Target, a response regulatory domain-containing protein from Paenibacillus: MISASKEILYIEDDELSMLTMRLIFKKKFPEFTLLEATTAKQGIEMAIKHRPFLIMLDILLPDIDGYESLQYLQRHPHTSGIPVWAVTACALSSDIRKGKEAGFERYITKPINMKNLIEWMKTHTMNAKV

Starting binder, a nanobody (VHH): QVQLVETGGGLVQPGGSLKLSCAASGSISDLDMVGWYRQAPGKQRELVATMTYDGPTYSEDSVKGRFTISRDNAKNTVYLQMNSLKPEDTAVYYCNAIDLDRGGAQYWGQGTQVTVSS

The two are predicted to dock like this:
Amino acid sequence: MISASKEILYIEDDELSMLTMRLIFKKKFPEFTLLEATTAKQGIEMAIKHRPFLIMLDILLPDIDGYESLQYLQRHPHTSGIPVWAVTACALSSDIRKGKEAGFERYITKPINMKNLIEWMKTHTMNAKV
Amino acid sequence: QVQLVETGGGLVQPGGSLKLSCAASGSISDLDMVGWYRQAPGKQRELVATMTYDGPTYSEDSVKGRFTISRDNAKNTVYLQMNSLKPEDTAVYYCNAIDLDRGGAQYWGQGTQVTVSS
């Protein structure tokens, strides 16, 4: 049986957003390794290679539509079982509905509510041990 | 609760310098990120510079090399040193802080006006 990965992949091209996520992980989740990608293509390649136990994806990336990226991850044998959370500035009610219907496990709008993120991460890591 | 109050704005000629100060009501050493934003008339608020508690900084490309964020824990104050000011730096400048130990609470100052004009 392969052990669950302690790697989380964040796919985000915005430098401030990435700096903020590094801070959160350094302070609140030091047991995890944060993998960073700045394009969807890079992120998909890293997900296939590393098989992180969670992928956080900004829908608004410079290269590939985040919904197209999600579909590719869901269809690929190495990544199809990995939950994908949207972390994005797209915050209209219609955007959120579209994201949930497309298959993001969580849809997180920026600015990120840190209390919610911490709670969701704790719940996710408990479930991942099953 | 943390309250932030900015001072140091004013009118300055192109090429001049200003130092903005942001006084915090709580200990600034407990704040995980501190930063400066600005909003010019008719534009959206934009990040200028930020600093994490462990030292890393980020600055927008338009101000790199001219603006420096710093802090003084003894004075409970965050600074923005602004050099080589240009008319396009004219804006209201806001101090911002984030406390991860309080669920990522964000705090904003009221803003201070910076006007760069000959």
């Amino acid at each position: 049986m392969i052990s669950a990965s302690k790697e989380i992949l964040y796919i985000e091209d915005d430098e401030l957003s990435m700096l903020t996520m590094r801070l959160i992980f350094k302070k609140k989740f030091p047991e995890f390794t944060l993998l960073e990608a700045t394009t969807a293509k890079q992120g998909i390649e890293m997900a296939i290679k590393h098989r992180p136990f969670l992928i956080m994806l900004d829908i608004l990336l410079p290269d590939i539509d985040g919904y197209e990226s999600l579909q590719y991850l869901q269809r690929h044998p190495h990544t199809s079982g990995i939950p994908v959370w949207a972390v994005t500035a797209c915050a209209l009610s219609s955007d959120i509905r579209k994201g949930k219907e497309a298959g993001f496990e969580r849809y997180i709008t920026k600015p990120i509510n840190m209390k919610n993120l911490i709670e969701w991460m704790k719940t996710h890591t408990m479930n991942a041990k099953v | 609760q943390v309250q932030l109050v900015e001072t140091g704005g004013g009118l300055v000629q192109p090429g001049g310098s200003l130092k903005l100060s942001c006084a915090a009501s709580g200990s600034i050493s407990d704040l995980d990120m501190v930063g400066w934003y600005r909003q010019a008339p008719g534009k959206q608020r934009e990040l200028v510079a930020t600093m994490t508690y462990d030292g890393p900084t980020y600055s927008e490309d338009s101000v790199k090399g001219r603006f420096t964020i710093s802090r003084d824990n003894a004075k409970n104050t965050v600074y923005l040193q602004m050099n080589s000011l240009k008319p396009e730096d004219t804006a209201v400048y806001y101090c911002n802080a984030i406390d991860l130990d309080r669920g990522g609470a964000q705090y904003w100052g009221q803003g201070t006006q910076v006007t760069v004009s000959s």

The site was a helical surface where the target's Leu16, Leu19, Leu23 and Met114 lay among charged residues, including Glu15, Lys26, Lys27 and Lys115. Numbering is sequential along each chain, not an antibody scheme. All structures and binding effects here were computed, not measured in a laboratory. Each mutant was made from, and compared with, the best design so far, called the reference.

## Mutant 1: D32V

Relative to the reference, D32V was predicted to disfavor complex formation. In CDR1, Asp32 had rested against the target's Leu23 and formed a salt bridge with Lys27. Valine cannot pair with lysine, a plausible cause, though the mutant gave no reliable pose to inspect.

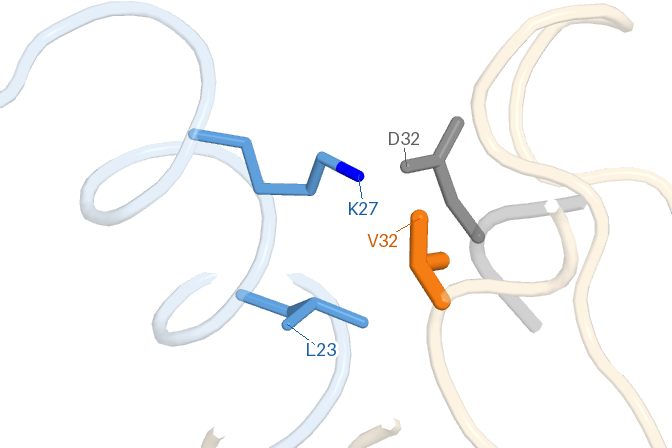
D32V beside the target's Leu23 and Lys27, with the old side chain gray, the new one orange and target residues blue. In every panel, a dashed line is a polar contact in that particular model; the text follows the consensus of the predictions, so the two can differ.

## Mutant 2: P56T

Swapping in P56T left a weaker predicted binder, with uncertain docking. Pro56 in CDR2 had only grazed the target's Leu19, so contacts explained little. Proline's rigidity may have helped shape the loop.

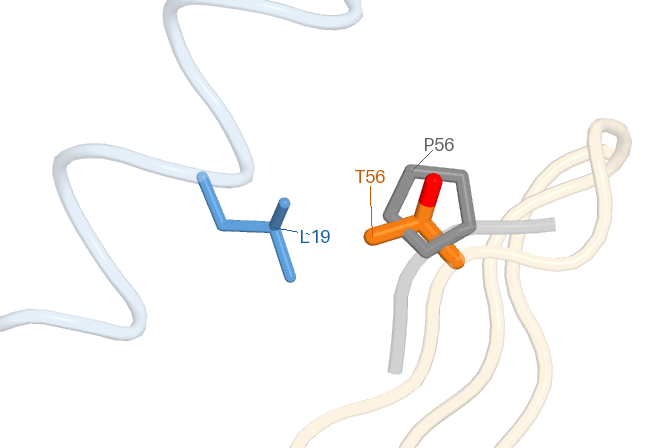
P56T laid onto the reference pose, near the target's Leu19.

## Mutant 3: L100T

In the L100T mutant, predicted recognition of the target was poorer. Leu100 in CDR3 had nestled among the target's Leu23, Ile24, Lys27 and Met114. The shorter, more polar threonine probably filled this greasy space less well, though no dependable pose emerged.

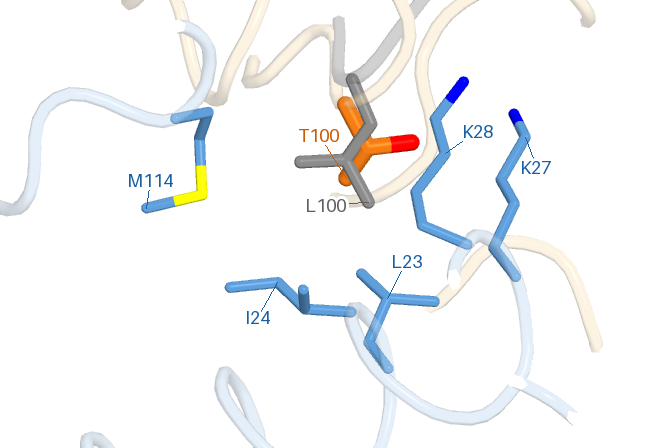
L100T laid onto the reference pose, with the target's Leu23, Ile24, Lys27, Lys28 and Met114.

## Mutant 4: D32H, M33S, G103D, Q106K

With D32H, M33S, G103D and Q106K together, predicted affinity fell sharply and the binder could not be placed reliably. Besides Asp32's salt bridge, the mutations put at risk Met33's contact with the target's Thr20 and Leu23, and Gly103's backbone hydrogen bond to the target's Lys115. Gln106 had made no lasting contact. No single mutation could be blamed.

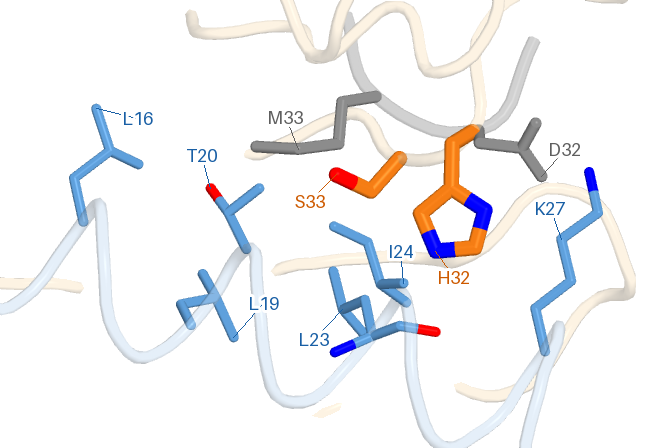
D32H and M33S with the target's Leu16, Leu19, Thr20, Leu23, Ile24 and Lys27.

## Mutant 5: Y53Q

Y53Q came out as likely looser than the reference in the prediction. The ring of Tyr53 in CDR2 had leaned on the target's Leu23, and a flexible, polar glutamine presumably covered that leucine poorly. The new pose was unresolved.

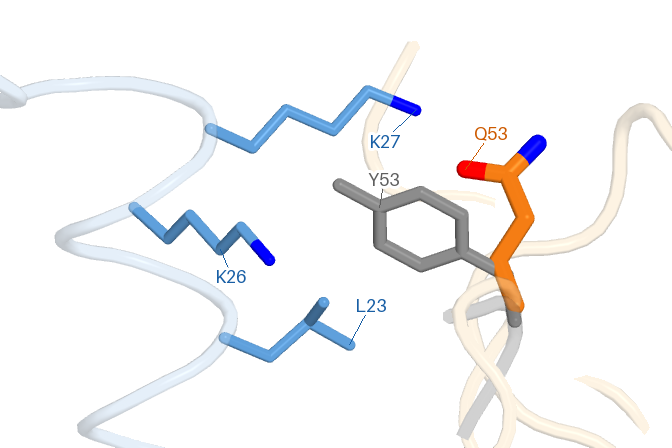
Y53Q with the target's Leu23, Lys26 and Lys27.

## Mutant 6: Y53E

Compared with the reference, Y53E showed a predicted loss of affinity, again without a trustworthy pose. Glutamate might have paired with the target's nearby lysines, but apparently nothing made up for removing the ring from Leu23.

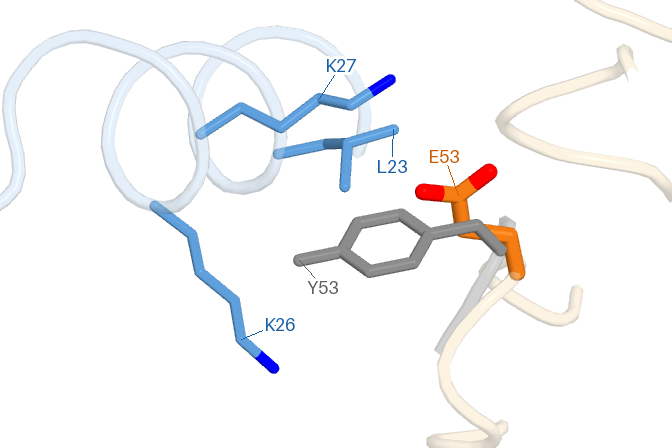
Y53E with the target's Leu23, Lys26 and Lys27.

## Mutant 7: D54N

D54N seemed, in the model, to disfavor complex formation, and its placement was unclear. Asp54 in CDR2 had formed a salt bridge with the target's Lys26. Asparagine, similar in size but neutral, probably gave that up and offered nothing in return.

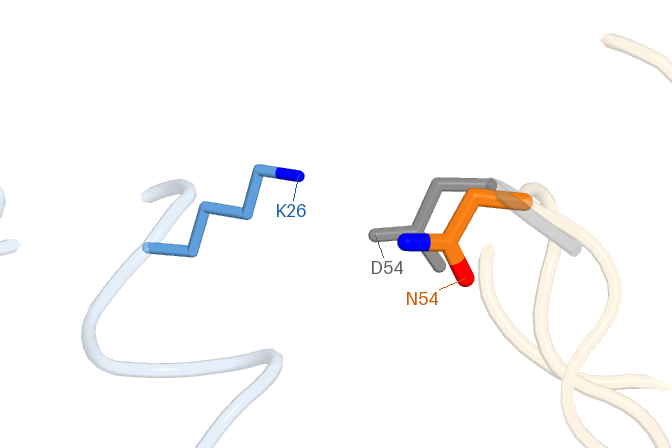
D54N beside the target's Lys26.

## Mutant 8: Y58L

Introducing Y58L made a stronger predicted binder, which became the reference. Tyr58 in CDR2 had touched the target's Glu15, while leucine reached both Glu15 and Leu16. That hydrophobic contact may have helped, although the binder's Asp61 now sat near the like-charged Glu15.

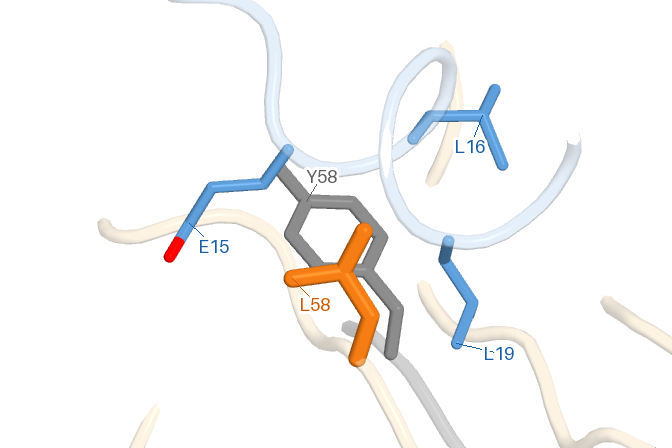
Y58L with the target's Glu15, Leu16 and Leu19.

## Mutant 9: D54Y

With D54Y, predicted recognition was better, and the mutation was carried forward alongside Y58L. Tyrosine traded the salt bridge to the target's Lys26 for contact with both Leu23 and Lys26. A broad ring can cover a leucine and a lysine's hydrocarbon stem, which plausibly repaid the lost charge.

Elsewhere, the binder's Asp32 met Leu23, Ile98 met Met114, and Gly103 made its backbone hydrogen bond to Lys115. Asp61 no longer crowded the target's Glu15, while Met33 lost touch with Thr20.

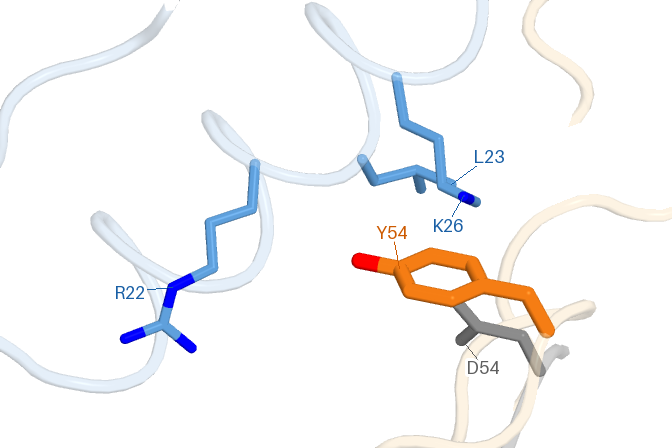
D54Y with the target's Arg22, Leu23 and Lys26.

## Mutant 10: T52F

When T52F was introduced, predicted affinity fell steeply. Thr52 in CDR2 had rested on the target's Leu19, and phenylalanine spread across Leu19, Thr20 and Leu23. The binder's Tyr54 gained a hydrogen bond to the Leu19 backbone, while Met33 lost contact with that residue. These contacts did not explain so large a drop.

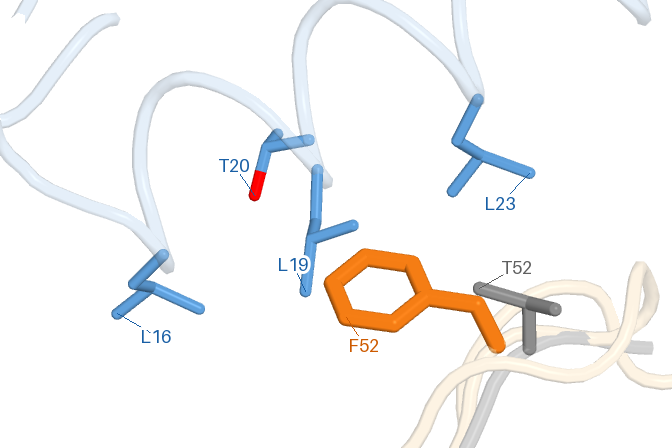
T52F with the target's Leu16, Leu19, Thr20 and Leu23.

## Mutant 11: T52D

T52D was predicted to be much looser than the reference and found no convincing pose. Putting a carboxylate where threonine had met the target's Leu19 probably meant shedding water with no opposite charge to compensate.

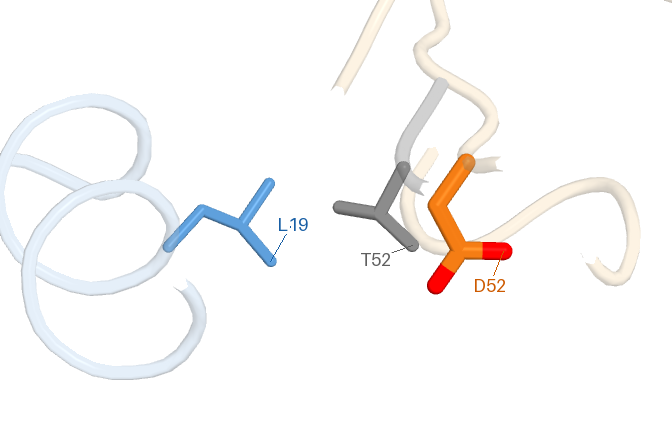
T52D beside the target's Leu19.

## Mutant 12: G104S

Against the reference, G104S showed essentially no change in predicted affinity and was not kept. Gly104 in CDR3 had brushed the target's Met114, whereas serine made no consistent contact. The neighboring Gly103 lost its hydrogen bond to the target's Lys115, apparently at little cost.

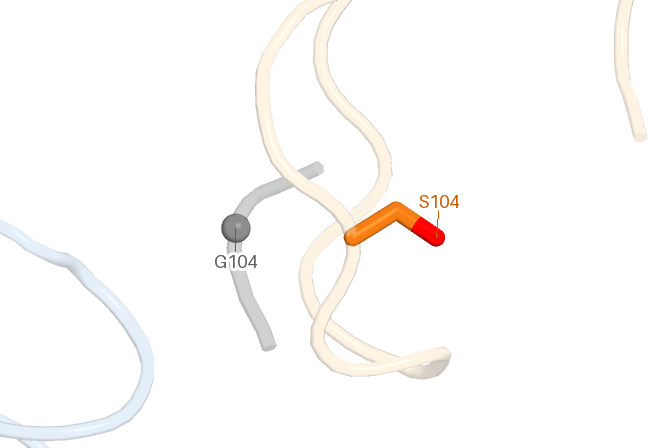
G104S, with the old binder laid onto the new pose and no target residue close enough to draw.

## Mutant 13: L58Y

The reversion L58Y was predicted to disfavor complex formation relative to the reference. Both side chains contacted the target's Glu15 and Leu16, so reaching Leu16 could not alone explain leucine's advantage. The binder's framework Lys64 gained a salt bridge to Glu15 and Asp32 lost contact with Leu23, leaving no clear cause.

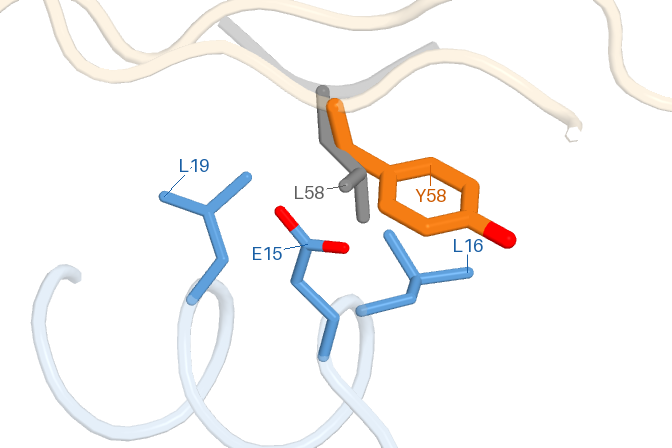
L58Y with the target's Glu15, Leu16 and Leu19.

## Mutant 14: T52N

Swapping in T52N left a far weaker predicted binder. Asparagine kept threonine's contact with the target's Leu19, hydrogen bonded to its backbone and also reached Leu23. Burying a polar amide among leucines may have been costly, but the contacts alone did not account for the loss.

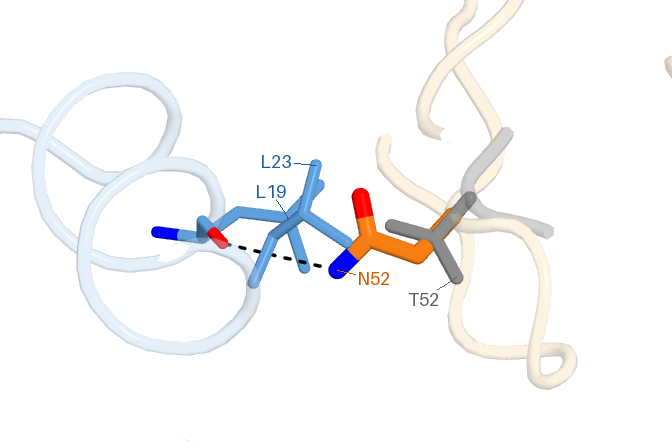
T52N with the target's Leu19 and Leu23.

## Mutant 15: D32L

In the D32L mutant, predicted recognition was much poorer, with no settled pose. Leucine might have suited the target's Leu23, but it could not replace Asp32's salt bridge to Lys27. Together with the valine result, this suggested that the charge mattered.

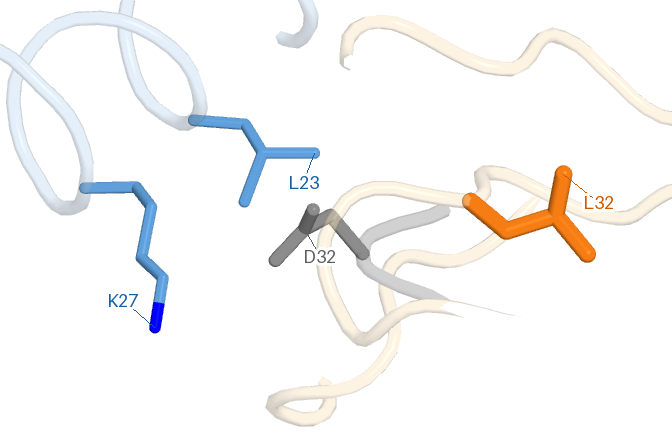
D32L with the target's Leu23 and Lys27.

## Mutant 16: T52F, Y53F, L58Y, G104S

With T52F, Y53F, L58Y and G104S combined, predicted affinity rose, and this became the reference. Where Thr52 had touched the target's Leu19, Phe52 covered Leu16, Leu19, Thr20 and Leu23. Phe53 kept the Leu23 contact and added Lys27, Tyr58 stayed against Glu15 and Leu16, and position 104 went from skimming Met114 to resting against Lys115.

The binder's Tyr54 added contact with Arg22 and a hydrogen bond to the Leu19 backbone, and Pro56 settled against Leu19. Met33 lost Leu19, Leu100 lost Ile24, and Gly103 lost its bond to Lys115.

Individually, T52F and L58Y had been predicted to hurt and G104S to be neutral, while Y53F was never tried alone. The rings may have fitted better as a group, but no one mutation could take the credit.

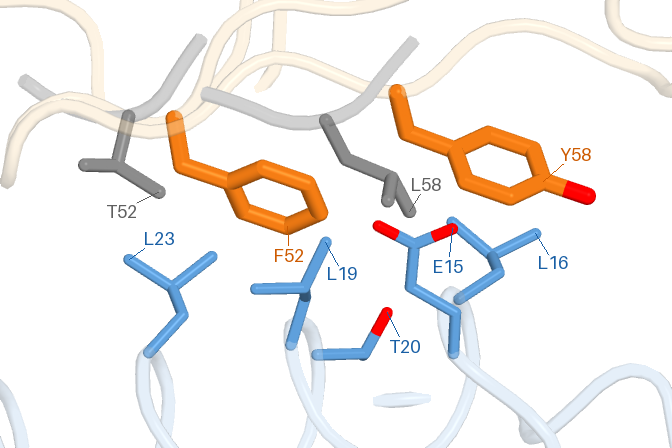
T52F and L58Y with the target's Glu15, Leu16, Leu19, Thr20 and Leu23.

## Mutant 17: Y58S

Y58S came out as likely far looser than the reference, with no credible pose predicted. Serine was probably too small to cover the target's Glu15 and Leu16 as tyrosine and leucine had.

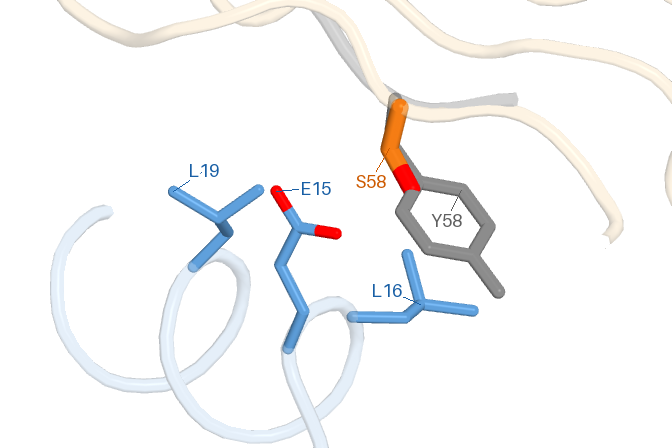
Y58S laid onto the reference pose, with the target's Glu15, Leu16 and Leu19.

## The final design and the target's preferences

Mutant 16 was the best overall: QVQLVETGGGLVQPGGSLKLSCAASGSISDLDMVGWYRQAPGKQRELVATMFFYGPTYSEDSVKGRFTISRDNAKNTVYLQMNSLKPEDTAVYYCNAIDLDRGSAQYWGQGTQVTVSS

It carried T52F, Y53F, D54Y and G104S, with position 58 back to tyrosine. It was predicted to be far better than the start, with moderate confidence in the modelled interface.

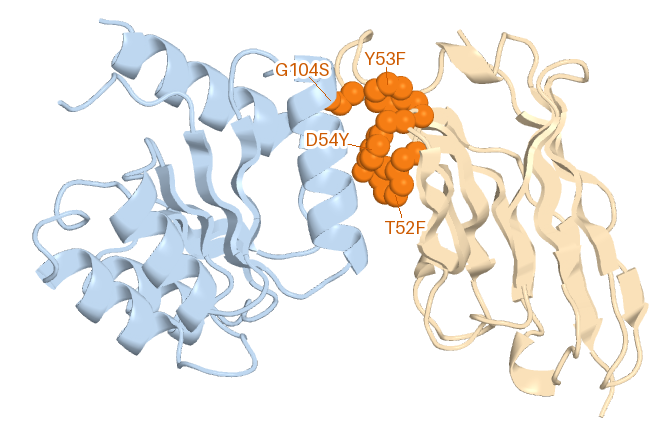
The final complex, with the target pale blue, the binder pale orange and side chains that differ from the start as orange spheres.

The predictions favored broad, largely nonpolar cover from CDR2 over the target's Leu16, Leu19 and Leu23. That meant aromatic rings at binder positions 53 and 54, proline at 56, and leucine or tyrosine at 58, depending on the other mutations. Phenylalanine at 52 was favored only in the final combination. They also favored keeping the binder's Asp32 paired with the target's Lys27, and Leu100 against Leu23, Lys27 and Met114. Asp101 bridged to Lys27 too, but was never varied.

They disfavored hydrophobic replacements for Asp32, Asp or Asn at 52, Gln or Glu at 53, Asn at 54, and small polar residues at 56, 58 or 100. Extra contacts alone did not guarantee a predicted gain, and mutations that lost singly could still belong to a better combination.